# Side-chain swaps in a minibinder against a YqaJ domain protein

The target was a bacterial YqaJ viral recombinase domain-containing protein.

Target sequence: MMTKEPAMPFTIVDLEQGTEVWREWRYGGVGASDAPAIMRENPWKSLAQLRAEREFGKRPASQTVRSSRAMARGVALEPEARAAYNRLTGHSVFPLCLQSNAHEWMRCSLDGICLDTGTAVEIKCGTGSYNSTAKNQRVPRHYYGQLQHTLAVTGFAAMDFFCYLPGRRPITINCARDEKYIERLISAEARFWESLGRG

Starting binder: MRKEERIEALERLEKRSEDEEHKNLFKKLIKIIKNYKEDGKISKDEKSVIIRVLQILAVTNNPDSDSIMRFLQLILSSSR

Co-folded model of the target and the binder:
Amino acid sequence: MMTKEPAMPFTIVDLEQGTEVWREWRYGGVGASDAPAIMRENPWKSLAQLRAEREFGKRPASQTVRSSRAMARGVALEPEARAAYNRLTGHSVFPLCLQSNAHEWMRCSLDGICLDTGTAVEIKCGTGSYNSTAKNQRVPRHYYGQLQHTLAVTGFAAMDFFCYLPGRRPITINCARDEKYIERLISAEARFWESLGRG
Amino acid sequence: MRKEERIEALERLEKRSEDEEHKNLFKKLIKIIKNYKEDGKISKDEKSVIIRVLQILAVTNNPDSDSIMRFLQLILSSSR
């Protein structure tokens, strides 16, 4: 029996992450990884630094994005990590790009999503992220905004934060949707986006 | 779970749809499933059809749509 449900709060954007078309789309709005700086929770990038990167036609290019050995290794490990997540959970998450219907500028590129179960996962393959999460058994503060941004776009009640390193036991932390935080996040992101004079 | 059951479920979804574009997408998906081999590759165009049907099914609260969505996501998670 088909029943009427509310429409999804997002539109699926059929783009492959890492391509130039994807970069044009991604940097035509606010992505999940921008959220910590916007919320002043990123110890490595201030809001002012993020604004400077995005102001006056400046856009990330493949050559100007700083690549580190650790960052490149994390990207290379992501498919392996996603496969491990799917084996451990029984889900079939896959990467997908989404755009908020409520806020056109609000976008995310999920590492993994499973639409029928309402499952989303953020995958981290770095030693620092792994060690911090293992020690504290919670999402590091500088990733919280990223997860809540994804929850705001998807409308999901929770998502997983998954830390993976080959040869170590993966760590999964379930992060619940935080409505009061999301209200502040959306407001801050809207102000940030308007401040760039986007047309 | 069987290929024929999935095709029949898609045919029911196609018949119920009032949107001509959605009907065409379901027809394309039926062709993809008929030719799909387990763990087989899918083309970029086939992937695009699958993703667009997923978007349609995600707002359809129907047992037929749940079964099909699960299968499509398995294809996408397994594909390179």
């Amino acid at each position: 029996m088909m029943t009427k449900e509310p429409a999804m709060p997002f539109t699926i954007v059929d783009l492959e992450q890492g391509t130039e078309v994807w970069r044009e789309w991604r940097y035509g709005g606010v992505g999940a990884s921008d959220a910590p700086a916007i919320m002043r929770e990123n110890p490595w990038k201030s809001l002012a630094q993020l604004r400077a990167e995005r102001e006056f036609g400046k856009r990330p290019a493949s050559q100007t994005v700083r690549s580190s050995r650790a960052m490149a290794r994390g990207v290379a490990l992501e498919p392996e990590a996603r496969a491990a997540y799917n084996r451990l959970t029984g889900h079939s998450v896959f990467p997908l790009c989404l755009q908020s219907n409520a806020h056109e500028w609000m976008r995310c590129s999920l590492d993994g999503i499973c639409l029928d179960t309402g499952t989303a996962v953020e995958i981290k393959c770095g030693t620092g992220s792994y060690n911090s999460t293992a020690k504290n058994q919670r999402v590091p503060r500088h990733y919280y905004g990223q997860l809540q941004h994804t929850l705001a776009v998807t409308g999901f009640a929770a998502m997983d934060f998954f830390c993976y390193l080959p040869g170590r036991r993966p760590i999964t932390i379930n992060c619940a949707r935080d409505e009061k935080y999301i209200e502040r996040l959306i407001s801050a992101e809207a102000r940030f986006w308007e401040s760039l004079g986007r047309g | 779970m069987r290929k024929e059951e999935r095709i029949e479920a898609l045919e029911r979804l196609e018949k119920r749809s009032e949107d001509e574009e959605h009907k065409n997408l379901f027809k394309k998906l039926i062709k993809i499933i008929k030719n799909y081999k387990e763990d087989g590759k899918i083309s970029k165009d086939e992937k695009s059809v699958i993703i667009r049907v997923l978007q349609i099914l995600a707002v359809t609260n129907n047992p037929d749509s749940d079964s099909i969505m699960r299968f499509l996501q398995l294809i996408l998670s397994s594909s390179r």

Nothing was measured in a lab: every structure was computed, and each effect was judged from the predicted interface.

## Helices 3 and 4 and the loop between them

In terms of predicted binding, Q55L/P63K was neither a gain nor a loss, so the starting binder remained the parent sequence, the best design so far. In binder helix 3, Leu55 lay against target Met8 and Ile12, as glutamine had. Position 63 in helix 4 made no lasting contact either way.

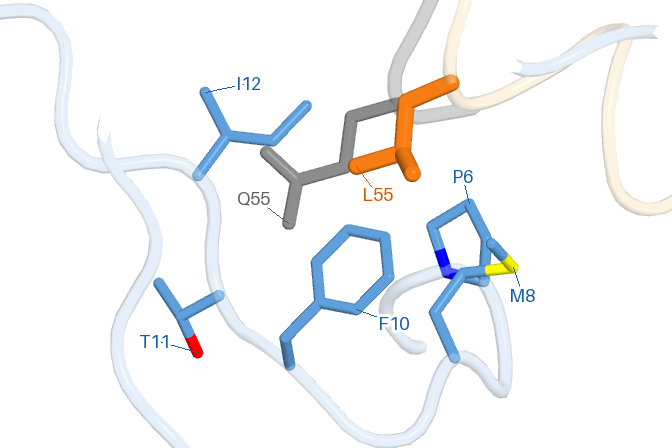
Q55L near target Met8 and Ile12, with the old side chain gray, the new one orange and target residues blue. Here and below, any dashes link polar atoms that lie close in one sampled model; some don't hold up in repeat predictions, and the text doesn't count them.

Upon N61R/S77N, the complex was predicted to form far less readily. The binder's loop residue Asn61 had rested on target Glu5, and its helix 4 residue Ser77 on target Ser92. Both swaps added bulk, but the candidate had no reliable placement that could show which mattered.

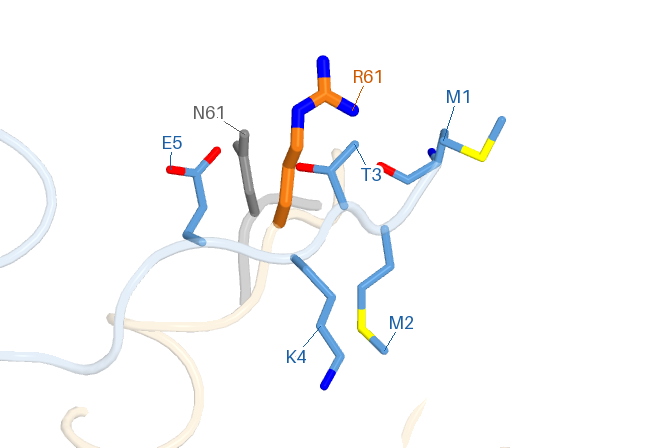
N61R laid onto the parent's pose, beside target Met1 through Glu5.

The M69E/L74D candidate, modelled with the target, seemed a much weaker binder and could not be placed with confidence. In helix 4, Met69 had covered target Leu115 and Asp116, while Leu74 grazed target Ser92. Trading hydrophobic side chains for acids near that aspartate may have cost packing and added repulsion.

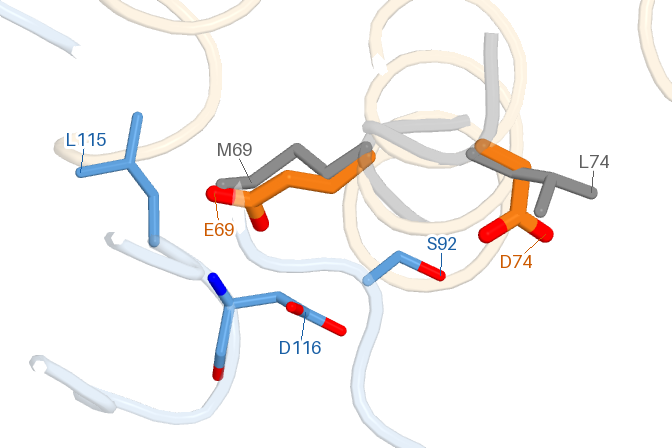
M69E/L74D laid onto the parent's pose, with target Ser92, Leu115 and Asp116.

For predicted binding, L54M/D66Q was a step backward. In helix 3, Met54 settled on target Phe94, which leucine had only brushed, while position 66 in helix 4 traded a faint touch on target Asp116 for one on Glu5. The binder shifted, gaining some contacts, but its loop left target Met2 and Ala7.

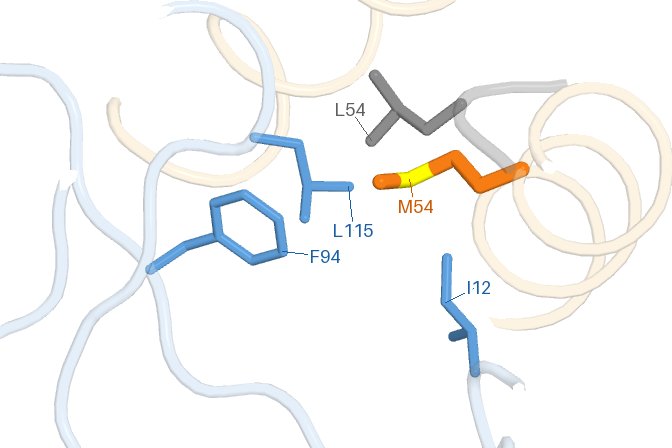
L54M with target Ile12, Phe94 and Leu115.

With Q55R/N62D, the modelled complex formed far less readily, and its arrangement was uncertain. Binder Gln55 had lain against target Met8 and Ile12, while loop residue Asn62 had no regular partner. That hydrophobic patch may accept glutamine or leucine more easily than charged arginine, though N62D could also have been responsible.

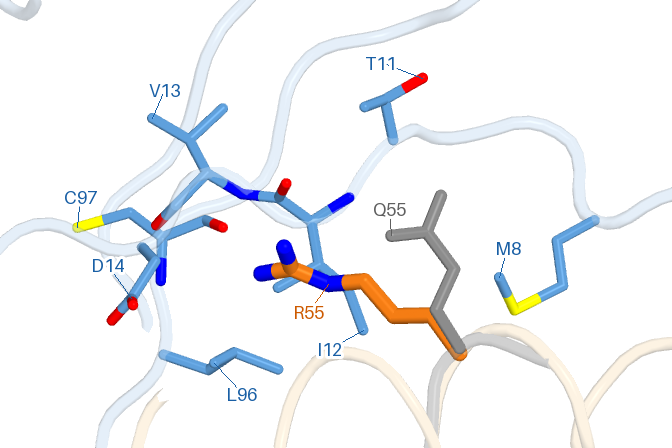
Q55R laid onto the parent's pose, near target Met8, Ile12 and Asp14.

Modelled in complex, R70Y/L74R appeared to bind much more weakly. In helix 4, Arg70 and Leu74 had skimmed target Asp116 and Ser92, respectively, and neither replacement held a contact. The binder moved, and its loop came away from target Met2, Glu5 and Ala7.

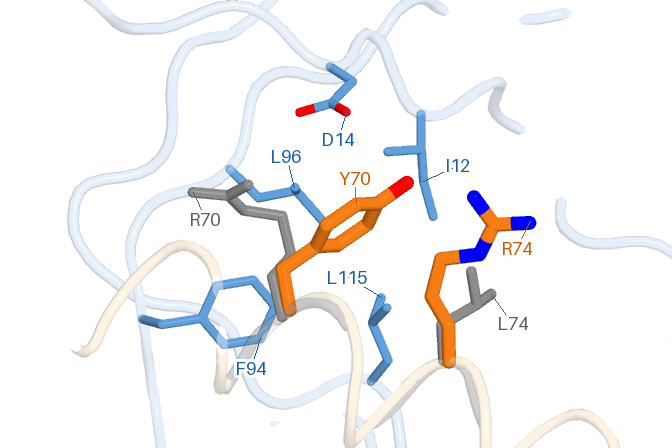
R70Y/L74R with the old binder laid onto the new pose, showing target Ile12, Phe94 and Leu115.

## The loop and the C-terminal end

In predicted binding, V59G/R80Q was an improvement, and it became the parent sequence. In the loop, Val59 had leaned on target Ala7, whereas glycine only brushed target Pro6 and Met8. At the binder's C-terminus, Gln80 lay against target Arg82 and hydrogen-bonded to it, where Arg80 had found no partner.

The binder also shifted. Its Leu54 reached target Leu115 and its Gln55 bonded to the backbone of target Ile12, while its Ser48 lost a hydrogen bond to target Asp14 and its loop left target Met2 and Glu5. A more flexible loop, less repulsion between arginines, or both may have helped.

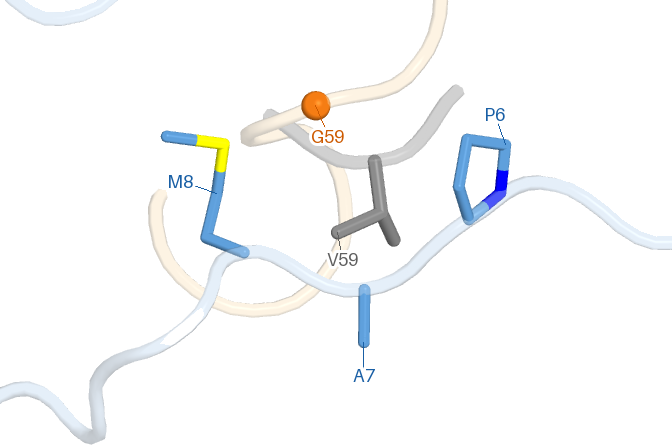
V59G beside target Pro6, Ala7 and Met8.

Upon A58I/D66N, the complex was expected to form about as readily, and the parent sequence stood. In the loop, Ile58 extended alanine's contact with target Met8 to Phe10 and Leu115, while binder position 66 lost its light touch on target Asp116. The contacts did not explain why wider packing brought no gain.

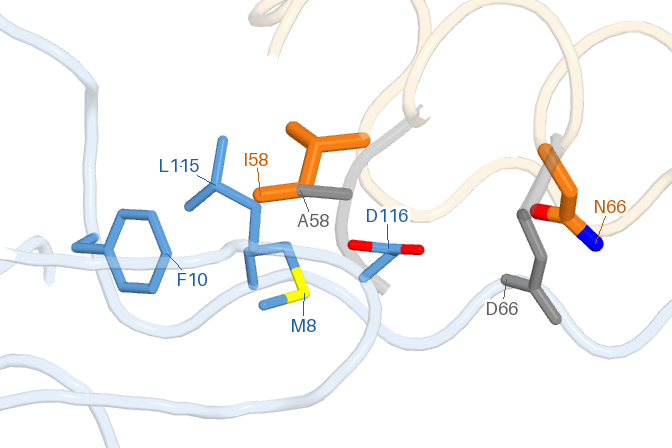
A58I/D66N with target Met8, Phe10, Leu115 and Asp116.

The R70Y/Q80Y candidate was, as modelled, seemingly a weaker binder. In the parent sequence, binder Arg70 now formed a salt bridge with target Asp116, which tyrosine hardly reached. Binder Tyr80 lay on target Phe94 and Pro95 instead of bonding to Arg82. Aromatic packing apparently did not repay the lost polar contacts.

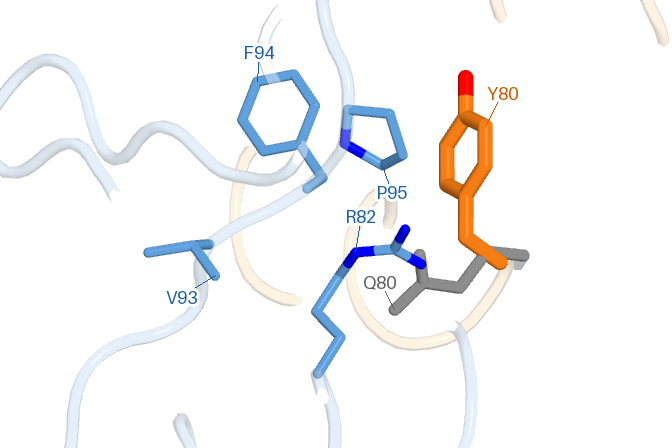
Q80Y with target Arg82, Phe94 and Pro95.

## Helix 4 opposite target Phe94 and Leu115

For computed binding, Q73S/Q80N came out level with the parent sequence and was not kept. Binder Gln73 had nestled against target Phe94, Cys114 and Leu115, hydrogen-bonding to Asp116 and the Leu115 backbone. Serine retained only Phe94, and binder Asn80 met target Pro95 rather than Arg82. New packing of binder Leu54 on target Phe94 may have compensated.

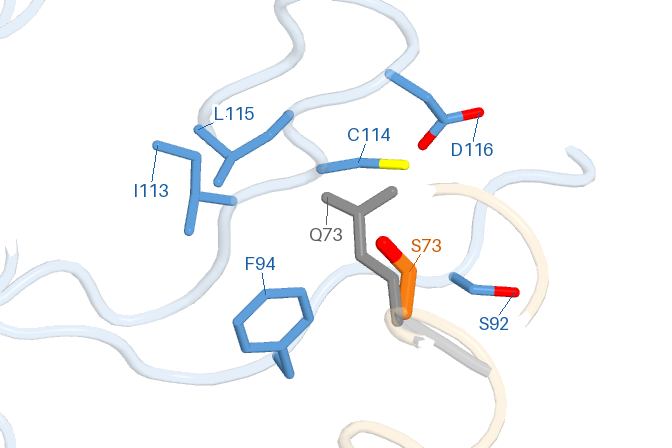
Q73S facing target Phe94, Cys114, Leu115 and Asp116.

After Q73F/L74V, the predicted complex formed far less readily. Binder Phe73 kept glutamine's packing partners and added target Leu96 and Ile113, but could not make its hydrogen bonds. Binder Val74 still grazed target Ser92. The pose shifted and binder Leu54 left target Leu115, perhaps because the ring needed more room.

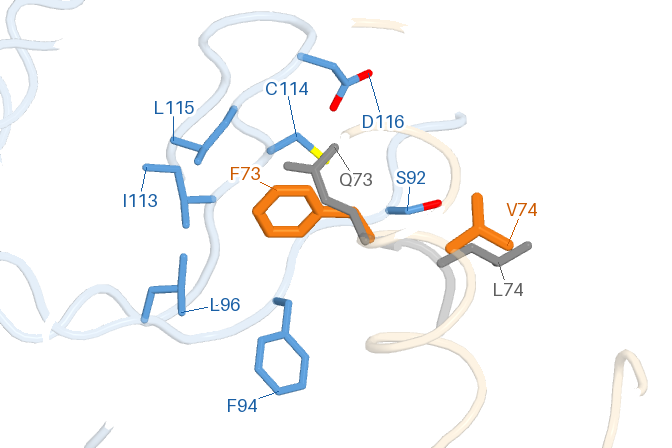
Q73F/L74V among target Ser92, Phe94, Leu96, Ile113 and Leu115.

Modelled with the target, I51D/Q73I looked a far weaker binder and sat in a different pose. In helix 3, Ile51 had covered target Ile12 and Asp14; aspartate held neither, plausibly suiting neither a hydrophobic neighbour nor a like charge. Binder Ile73 kept only target Phe94.

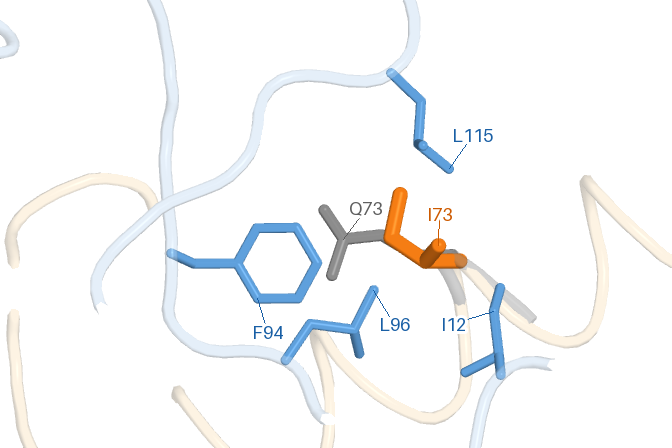
Q73I with the old binder laid onto the new pose, near target Phe94, Leu96 and Leu115.

## The target's N-terminal stretch and the flanks of helix 4

In terms of expected binding, R16Y/N62S fell behind the parent sequence. In helix 1, Tyr16 reached target Met1, where arginine had made no lasting contact, and binder position 62 stayed free of the target. These contacts did not account for the decline.

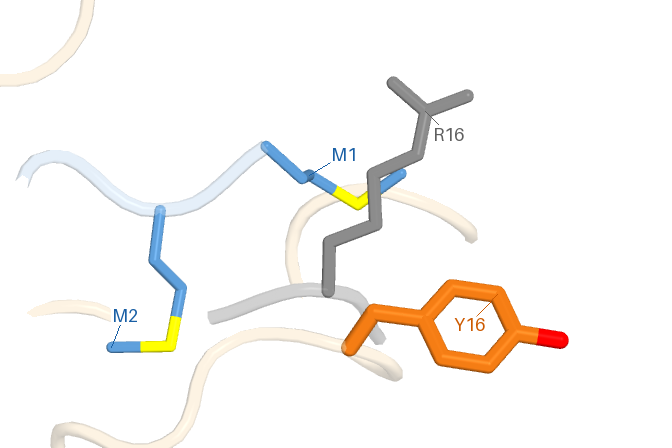
R16Y beside target Met1 and Met2.

Upon M69Q/L76M, the computed complex formed less readily. Binder Met69 had pressed on target Asp116, whereas glutamine only skimmed it and Leu115. Further along helix 4, Met76 kept leucine's contact with target Phe94. Binder Gln73 lost its packing on target Leu115 and its bond to Asp116, which new contacts elsewhere apparently did not offset.

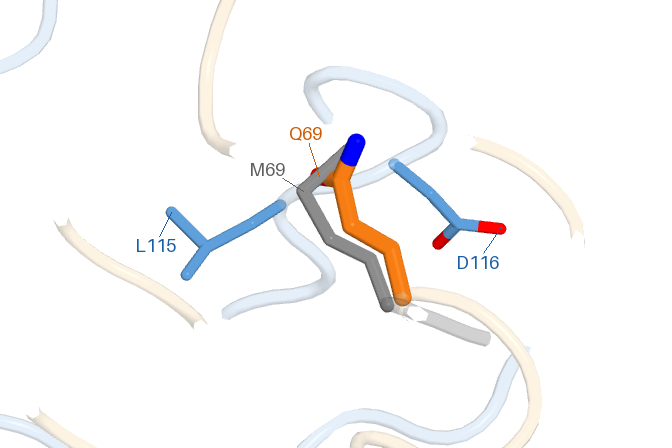
M69Q with target Leu115 and Asp116.

The G59E/L76V candidate seemed a much weaker binder in the model, with no dependable pose. Binder Gly59 had sat lightly by target Pro6 and Met8, and binder Leu76 on target Phe94. Glutamate may have restricted the loop, while valine is shorter than leucine and less suited to a helix.

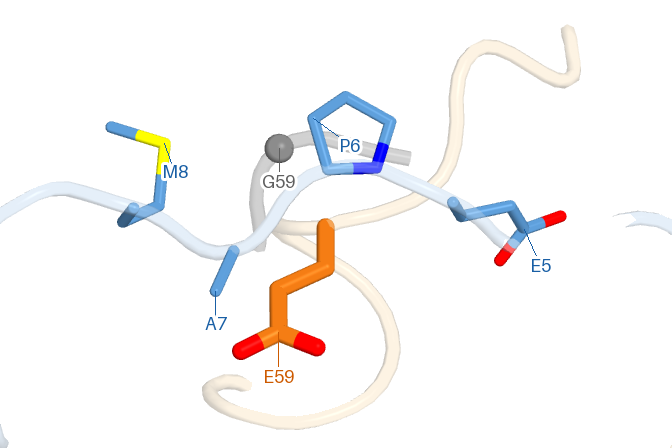
G59E laid onto the parent's pose, beside target Glu5 through Met8.

For predicted binding, I51L/A58I improved on the parent sequence and replaced it. Binder Leu51 kept isoleucine's contacts with target Ile12 and Asp14, and binder Ile58 again reached beyond target Met8 to Phe10 and Leu115. Binder Ser77 gained hydrogen bonds to target Asn86 and the Val93 backbone. Fuller hydrophobic packing may have helped, but A58I had brought no gain alongside D66N, and neither swap was tried alone.

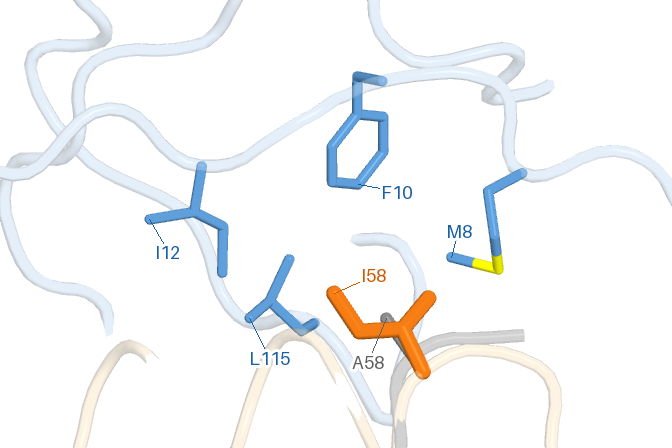
A58I among target Met8, Phe10, Ile12 and Leu115.

With L54F/S77P, the complex was predicted to form far less readily, and no trustworthy pose emerged. Binder Leu54 had rested on target Leu115, where phenylalanine may have been too bulky. Proline could not supply serine's hydrogen bonds to target Asn86 and Val93, and may have distorted helix 4.

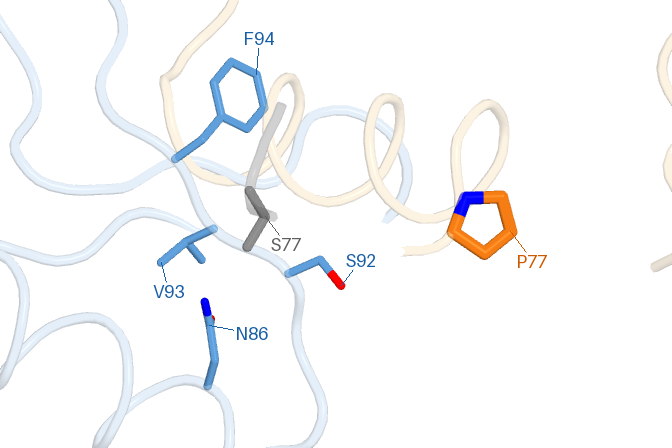
S77P laid onto the parent's pose, near target Asn86, Ser92 and Val93.

The L74I/S77A candidate, modelled in complex, seemed no different as a binder and was not kept. Binder Ile74 grazed target Ser92 as leucine had. Binder Ala77 stayed on that residue but lost serine's hydrogen bonds, suggesting they were dispensable and that their loss alone would not explain the proline candidate.

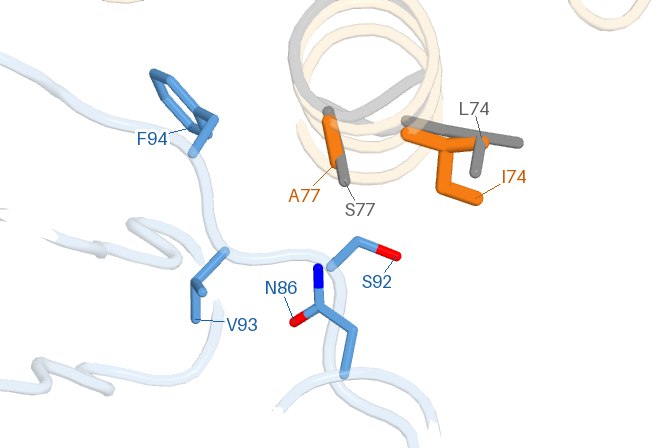
L74I/S77A with target Asn86, Ser92, Val93 and Phe94.

## The whole interface

The best design overall carried I51L/A58I/V59G/R80Q. Its interface was modelled with confidence, and it was predicted to bind far better than the starting binder.

Final binder: MRKEERIEALERLEKRSEDEEHKNLFKKLIKIIKNYKEDGKISKDEKSVILRVLQILIGTNNPDSDSIMRFLQLILSSSQ

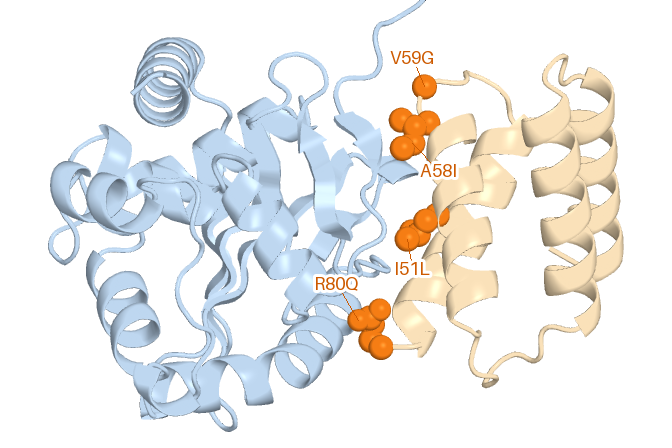
The final complex, with the target pale blue, the binder pale orange and side chains that differ from the start as orange spheres.

The predictions favored aliphatic side chains over the target's hydrophobic surface: binder Leu51 on target Ile12, Leu54 and Met69 on target Leu115, Ile58 across target Met8, Phe10 and Leu115, and Leu76 on target Phe94. Around these, they favored polar partners, with binder Gln55 bonding to the backbone of target Phe10 and Ile12, and binder Arg70 and Gln73 engaging target Asp116. Binder Gly59 and a neutral Gln80 were favored as a pair, although that glutamine finally rested on target Pro95 rather than Arg82. Small residues were tolerated at binder positions 73 and 77, as was leucine at 55.

The predictions disfavored candidates with new charges at binder positions 51, 55, 59, 61, 69 or 74, aromatic rings at 54, 70, 73 or 80, or proline at 77. Because every swap came with another, these preferences remained inferences from pairs.